A nanobody against an Xcc1710-like protein

The surface this nanobody covers combines strands, a helical face and neighbouring loops, with charged side chains set among hydrophobic ones. It belongs to an Xcc1710-like domain-containing protein from an unclassified Ferrovum, and the sequence may represent just one domain. Every structure and outcome here is a model's prediction, and none comes from an experiment.

Target: MKLINHLPDANFNITGHGKDFVMVNKERLEKSLVISPTRLERAWVNTLNELNEEHIAQLVAWQPAVLLLGTGHTLTFPKTAILRPLIEAQIGFEVMDTQAACRTYNVLVSEDRFVVAALIV

Starting nanobody: QVQLQESGGGSVQAGGSLKLSCAASGRSLSDYPVGWFRQAPGQDREFVATIGSFGTTLYADSVKGRFTISRDNAKNTGYLQMNSLKPEDTAVYYCAASKYFLALYVDDVDYWGQGTQVTVSS

Predicted starting complex, target first:
């Protein structure tokens, strides 16, 4: 059975996902990305090991109500120190594998939350 | 292996309150999203609420404003405060934990409790 999500009035929706890709609207993206309802950044860090505090601080500038960090094929928790900008800005966040992040993004957007998902692919 | 045990269920009049607890053993809950699901007789098990490892909460529309999910990692316990209860809240309530995901869907749950009965009479 194919799940068809209700598409909200957002500009950017996750319309599919798999092991090595994320579908945004009609576009298949096979590299890491950052997405919110109003913005898509197609160039993101390639691996979690490259992720640092400056990258996280840049995500704070997106002003998320909730930040989702998709860590790729498997869940890998980043070092707590690099997450400091989110903690200091009091931004709620969660860490999960990327496919779970895609499913969670869709649910939270349907609840009218301004979600930013940073997805390693 | 995580073992989950619910408590706090029982019978209450409509408009009343109950607080459910979900005590975990075998492993710490601190890295796990924790959720609550419920199942009325003859119905599918349905999502009620979830709380992520870092505190993000989500609620089913039917319970928003009435139920509050929380967690106390030091006590290795999750909670569901249920206020303004209605007869349609009558169900067996299950605690759920998911290692890799907010516990939004039955199929994504890694660990289930045995359930606790909540009965709301009119």
């Amino acid at each position: 059975m194919k799940l068809i999500n209700h598409l909200p009035d957002a500009n950017f929706n996750i319309t599919g996902h798999g092991k090595d890709f994320v579908m945004v609207n009609k576009e298949r993206l096979e590299k890491s990305l950052v997405i919110s309802p109003t913005r898509l950044e197609r160039a993101w860090v390639n691996t979690l090991n490259e992720l640092n505090e400056e990258h996280i601080a840049q995500l704070v500038a997106w002003q998320p109500a909730v930040l989702l960090l998709g860590t790729g094929h498997t869940l890998t928790f980043p070092k707590t120190a690099i997450l400091r900008p989110l903690i200091e800005a009091q931004i709620g966040f969660e860490v999960m594998d990327t496919q779970a992040a895609c499913r969670t993004y869709n649910v939270l957007v349907s609840e009218d939350r301004f979600v930013v998902a940073a997805l390693i692919v | 292996q995580v073992q989950l045990q619910e408590s706090g269920g029982g019978s209450v009049q409509a408009g009343g309150s109950l607080k459910l607890s979900c005590a975990a053993s075998g492993r710490s809950l601190s890295d796990y999203p924790v959720g609550w699901f419920r199942q009325a007789p003859g119905q599918d098990r349905e999502f009620v609420a979830t709380i992520g490892s870092f505190g993000t909460t989500l609620y089913a529309d039917s319970v928003k404003g009435r139920f509050t999910i929380s967690r106390d990692n030091a006590k290795n316990t999750g909670y569901l405060q249920m206020n303004s209860l209605k007869p349609e809240d009558t169900a067996v309530y299950y605690c759920a934990a998911s290692k890799y995901f907010l516990a939004l869907y039955v199929d994504d749950v890694d660990y289930w409790g045995q359930g606790t009965q909540v009965t709301v009479s009119s």

Numbering runs sequentially along each chain, without an antibody scheme. Swaps are always in the binder, and each candidate is built from and compared with the incumbent, the best design so far.

1. What happens with G to Q at position 52, in CDR2? The result is a large predicted loss. Glycine only grazes the target's E94, and with glutamine the binder finds no reliable pose. There may be little room for a side chain here.

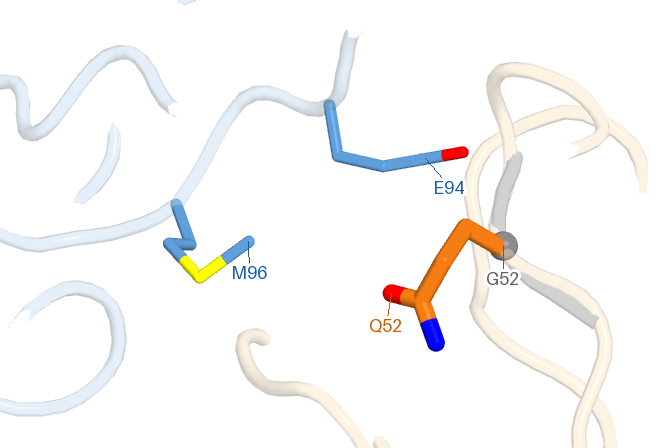
G to Q at position 52, laid onto the earlier design's pose near target E94 and M96, with the old side chain gray, the new one orange and target residues blue. Each close-up shows one of several predicted models, with close polar atoms joined by dashes; some don't hold up in repeat predictions, and the text doesn't count them.

2. What about G to Y at position 55 with T to N at position 56? The pair is predicted to be deleterious. Both original residues hydrogen-bond through the backbone to target E94, and the threonine adds a side-chain bond and rests against target V66. The candidate's placement is uncertain, and neither swap can be singled out.

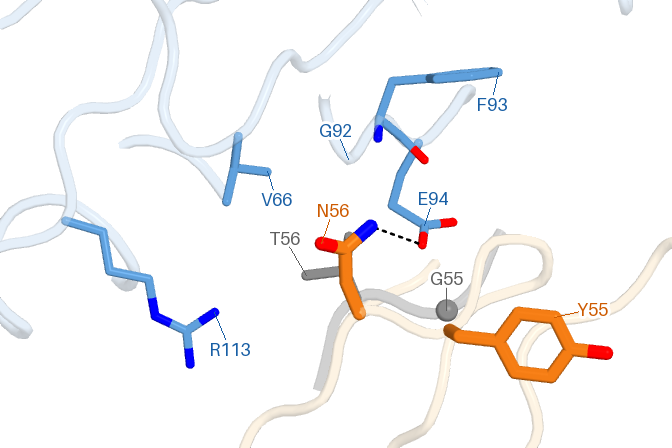
The swaps to Y55 and N56, near target V66, E94 and R113.

3. How does G to S at position 55 fare alone? It scores below the incumbent. Glycine's backbone bond to target E94 gives way to an uncertain pose. Perhaps the loop needs a backbone conformation that glycine adopts most easily.

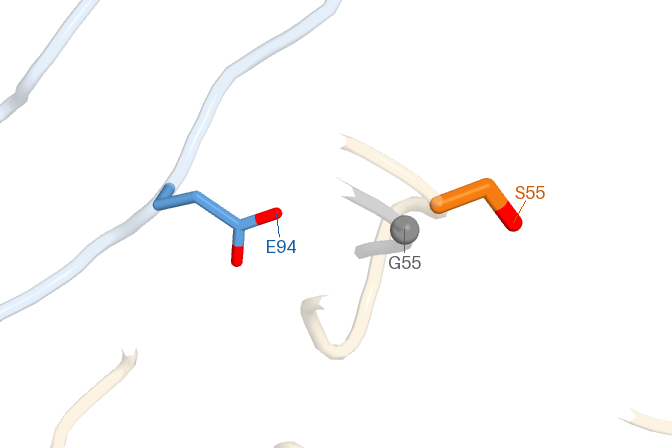
G to S at position 55, beside target E94.

4. What follows from F to E at position 101, in CDR3? The modelled interface deteriorates sharply. Phenylalanine lies against T104 on the target's helix, while the glutamate candidate has no dependable pose. A charge is probably a poor substitute for that nonpolar contact.

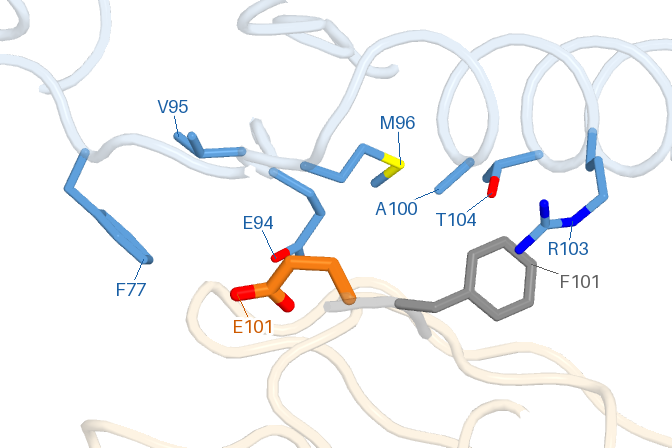
F to E at position 101, near target M96, A100, R103 and T104.

5. And D to S at position 108? This is a much poorer predicted binder. The aspartate forms a salt bridge with target R103, which neutral serine cannot reproduce. No convincing pose remains, suggesting that the charge pair helps anchor CDR3.

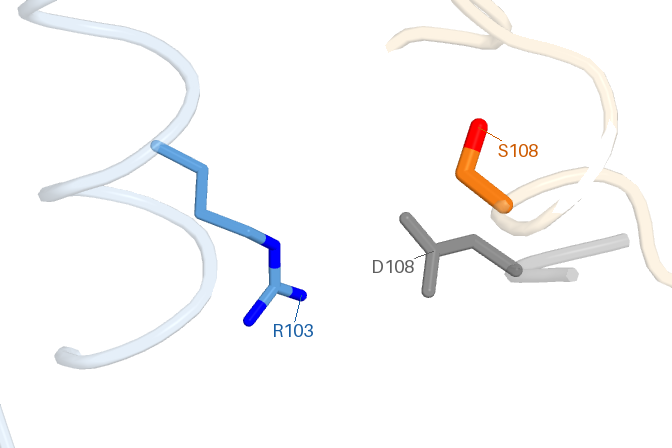
D to S at position 108, beside target R103.

6. What does T to V at position 56 do? It is predicted to be beneficial. Valine gives up the side-chain hydrogen bond to target E94 but keeps the backbone bond, and its packing extends from target V66 and E94 to G92 and F93. A methyl seems to suit this spot better than a hydroxyl. Binder D61 also loses its unfavourable proximity to target E111. This candidate becomes the incumbent.

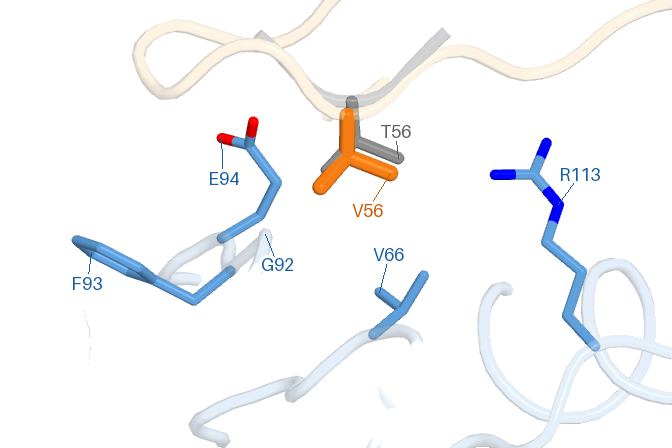
T to V at position 56, among target V66, G92, F93 and E94.

7. Where do V to W at position 56 and T to D at position 57 lead? They bring a large predicted loss, with no trustworthy pose. In the incumbent, valine fits against target V66 and G92 through E94, while the threonine's backbone bonds to target R113. Tryptophan may be too bulky, though the aspartate could also be responsible.

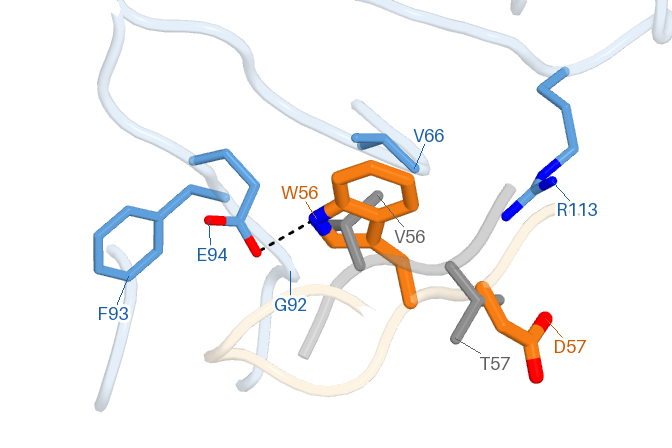
The swaps to W56 and D57, near target V66, E94 and R113.

8. What comes of S to R at position 53, F to M at position 54 and L to K at position 104? The modelled interface improves, and all three carry forward. Positions 53 and 54 keep their backbone bonds to target E94, and methionine retains the packing on target F77, F93 and E94, though not V95. Lysine still touches target V107 and adds a salt bridge to target E111, a plausible but unisolated source of the gain. That gain comes although binder D61 nears E111 again, and binder L58 and F101 leave target L108 and M96, respectively.

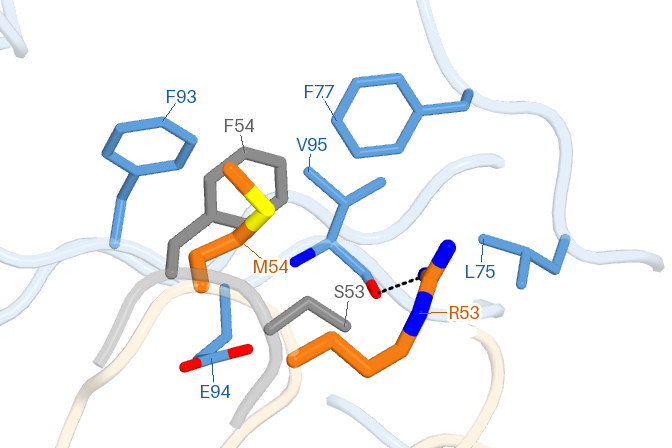
The swaps to R53 and M54, near target F77, F93, E94 and V95.

9. How about R to K at position 53 with L to W at position 58? The candidate scores far below the incumbent. Lysine preserves the backbone bond to target E94, and tryptophan extends leucine's contact with target E111 to L108 and R113. These contacts do not explain the drop.

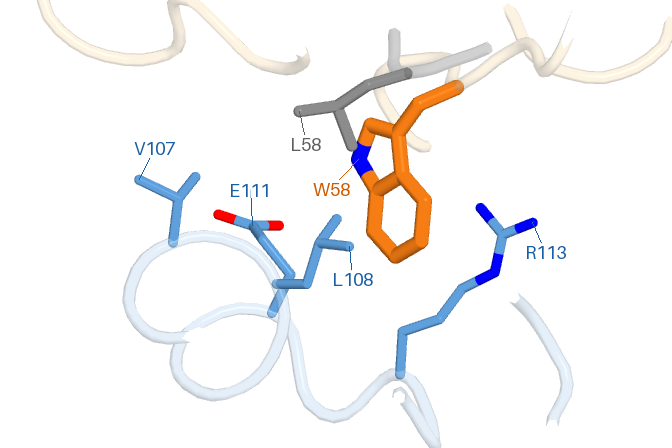
L to W at position 58, near target L108, E111 and R113.

10. What is the effect of G to Y at position 52, Y to M at position 100 and F to W at position 101? Together they are predicted to be strongly deleterious. The new tyrosine presses on target E94 and T104, position 100 shifts from target L75 to D97, and tryptophan keeps phenylalanine's current partners, target A100 and R103. Given the first candidate, filling position 52 is a reasonable suspect.

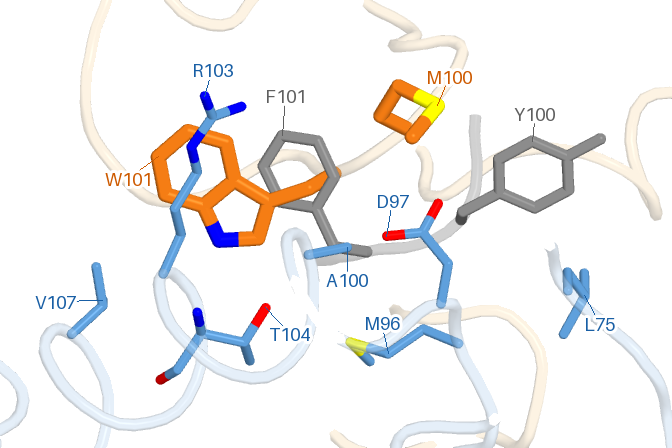
The swaps to M100 and W101, near target L75, D97, A100 and R103.

11. What if we make R to P at position 53, V to Y at position 56 and F to Y at position 101? The predicted loss is large. Proline, which lacks an amide hydrogen, loses the backbone bond to target E94. Binder Y56 trades target G92 and F93 for L108 and a hydrogen bond to R113, while binder T57 loses its own bond to R113. Binder Y101 moves from target A100 and R103 to M96. Any of these shifts could contribute.

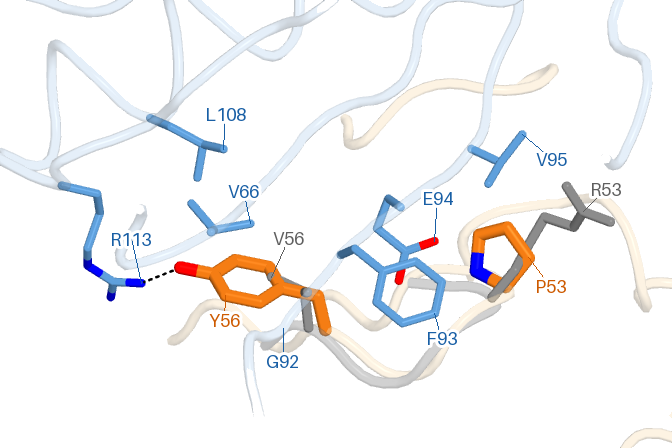
The swaps to P53 and Y56, near target E94, L108 and R113.

12. How do G to R at position 52, V to Y at position 56 and L to H at position 58 fare? They make a far poorer predicted binder, with no settled pose. Glycine's light touch on target E94, valine's strand packing and leucine's contact with target E111 are all altered at once. Added bulk may crowd CDR2.

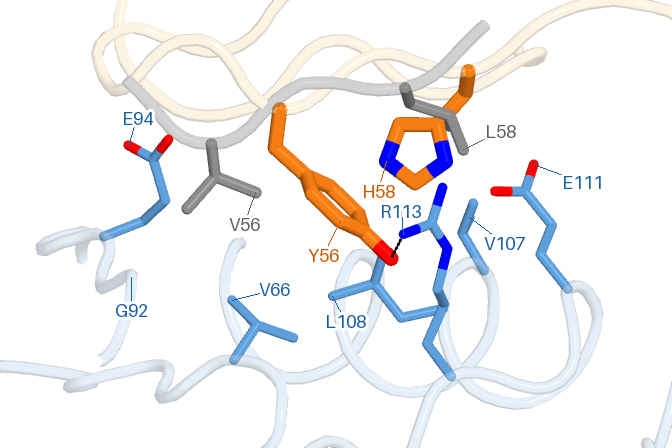
The swaps to Y56 and H58, near target V66, E94 and E111.

13. What does V to T at position 56 do in this background? The modelled interface deteriorates. The side-chain bond to target E94 returns, but packing on target G92 and F93 disappears. Binder M54 also leaves target F77, while binder F101 reaches E94. As with the sixth candidate, nonpolar packing appears to outweigh the extra hydrogen bond.

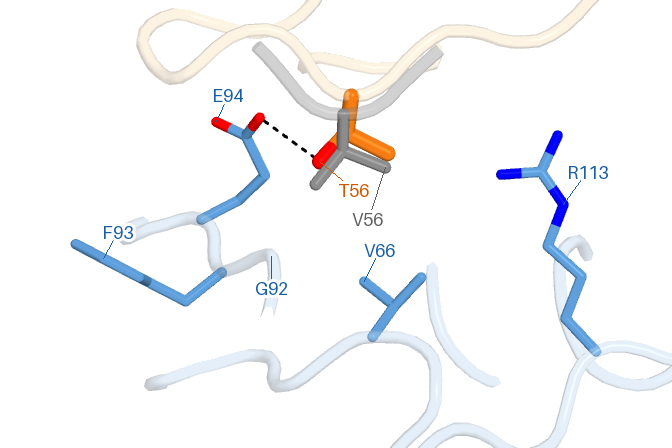
V to T at position 56, among target V66, G92, F93 and E94.

14. And G to L at position 52, alone? It is predicted to be deleterious. Leucine sits against target E94 where glycine hardly reached, and binder L58 and Y105 gain contact with target L108 and V107, respectively. The extra contacts do not account for the loss, but every replacement tried here is consistent with a preference for glycine.

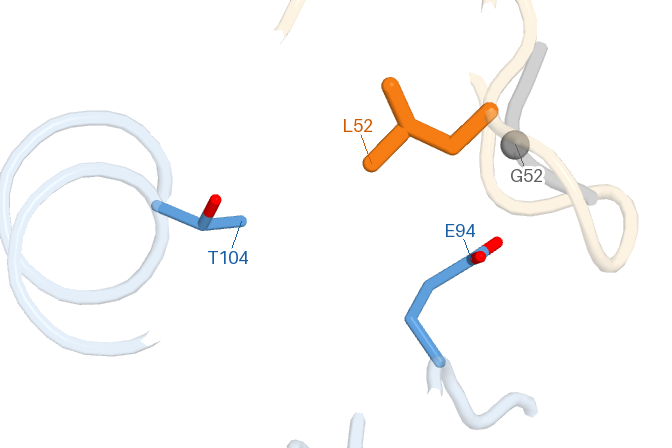
G to L at position 52, near target E94 and T104.

15. What results from M to T at position 54 with L to Y at position 58? The candidate scores below the incumbent. Threonine bonds to the backbone of target F93 but gives up methionine's contacts with F77 and E94, while tyrosine adds target V107. Binder R53 gains a salt bridge to E94, yet binder G55 and V56 lose their backbone bonds to it. That disrupted pairing probably costs more than the new contacts repay.

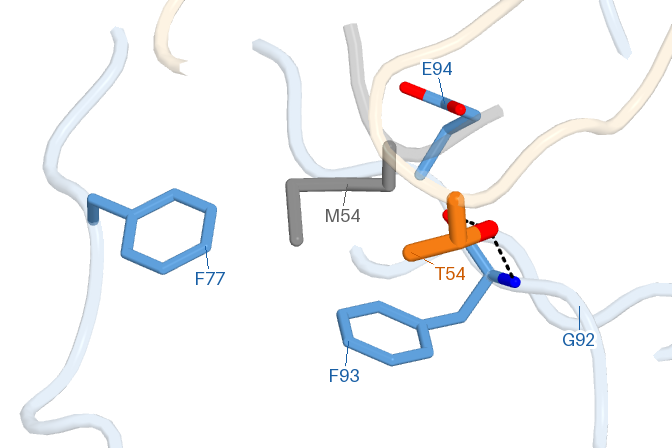
M to T at position 54, near target F77, F93 and E94.

16. What about L to I at position 29, in CDR1, with Y to R at position 100? The predicted gain is large, and both swaps enter the incumbent. Position 29 has no lasting target contact before or after. Position 100 exchanges packing on target L75 for a salt bridge with target D97, while binder M54 leaves target F77. The charge pair is the likelier cause, although isoleucine could help indirectly.

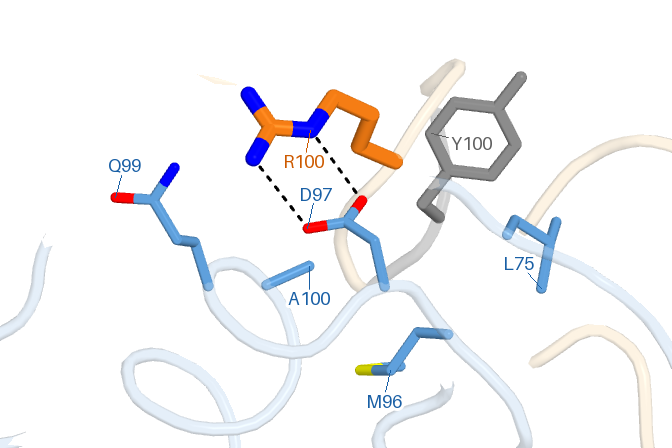
Y to R at position 100, near target L75 and D97.

17. What happens with R to N at position 53, F to L at position 101 and Y to R at position 105? The modelled interface deteriorates markedly. Asparagine keeps the backbone bond to target E94 but loses the packing that arginine now makes on target F77. Leucine still meets target A100 and R103. Position 105 abandons target V107 and brings a positive charge near R103, so repulsion may contribute.

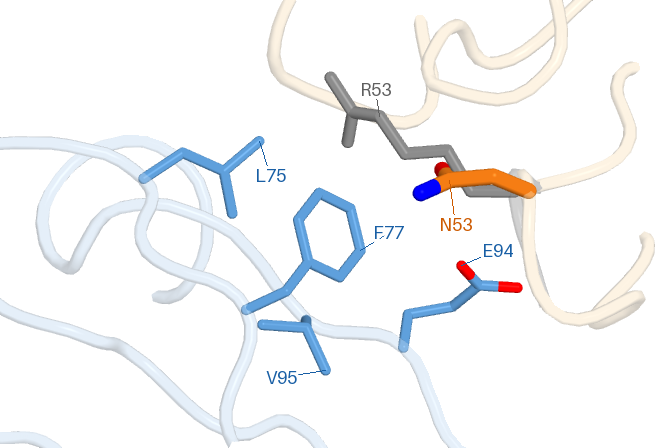
R to N at position 53, near target F77 and E94.

The best design overall is the sixteenth candidate, a far better predicted binder than the start, with a confidently modelled interface.

Final nanobody: QVQLQESGGGSVQAGGSLKLSCAASGRSISDYPVGWFRQAPGQDREFVATIGRMGVTLYADSVKGRFTISRDNAKNTGYLQMNSLKPEDTAVYYCAASKRFLAKYVDDVDYWGQGTQVTVSS

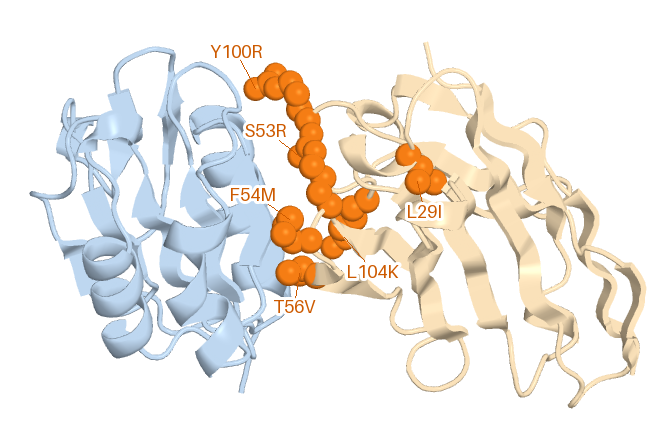
The final complex, with the target pale blue, the binder pale orange and side chains that differ from the start as orange spheres.

So what does this target want? The predictions favor a CDR2 whose backbone bonds to target E94 through positions 53 to 56, and to target R113 through position 57. They favor glycine at 52 and 55, and a compact nonpolar valine at 56 against target V66, G92 and F93. Binder R53, M54 and L58 supply further packing on target F77, F93 and L108, respectively.

Elsewhere they favor complementary charges: binder R100 with target D97, binder D108 with target R103, and binder K64 and K104 with target E111, though the swaps to R100 and K104 were never tested alone. Hydrophobic side chains at binder positions 101, 102 and 105 cover the target's helix. The predictions argue against an acid at 101 and against removing the acid at 108. From combined swaps, they more tentatively discourage large rings at 56 or 58, disturbing CDR2's backbone bonds, and a positive charge near target R103.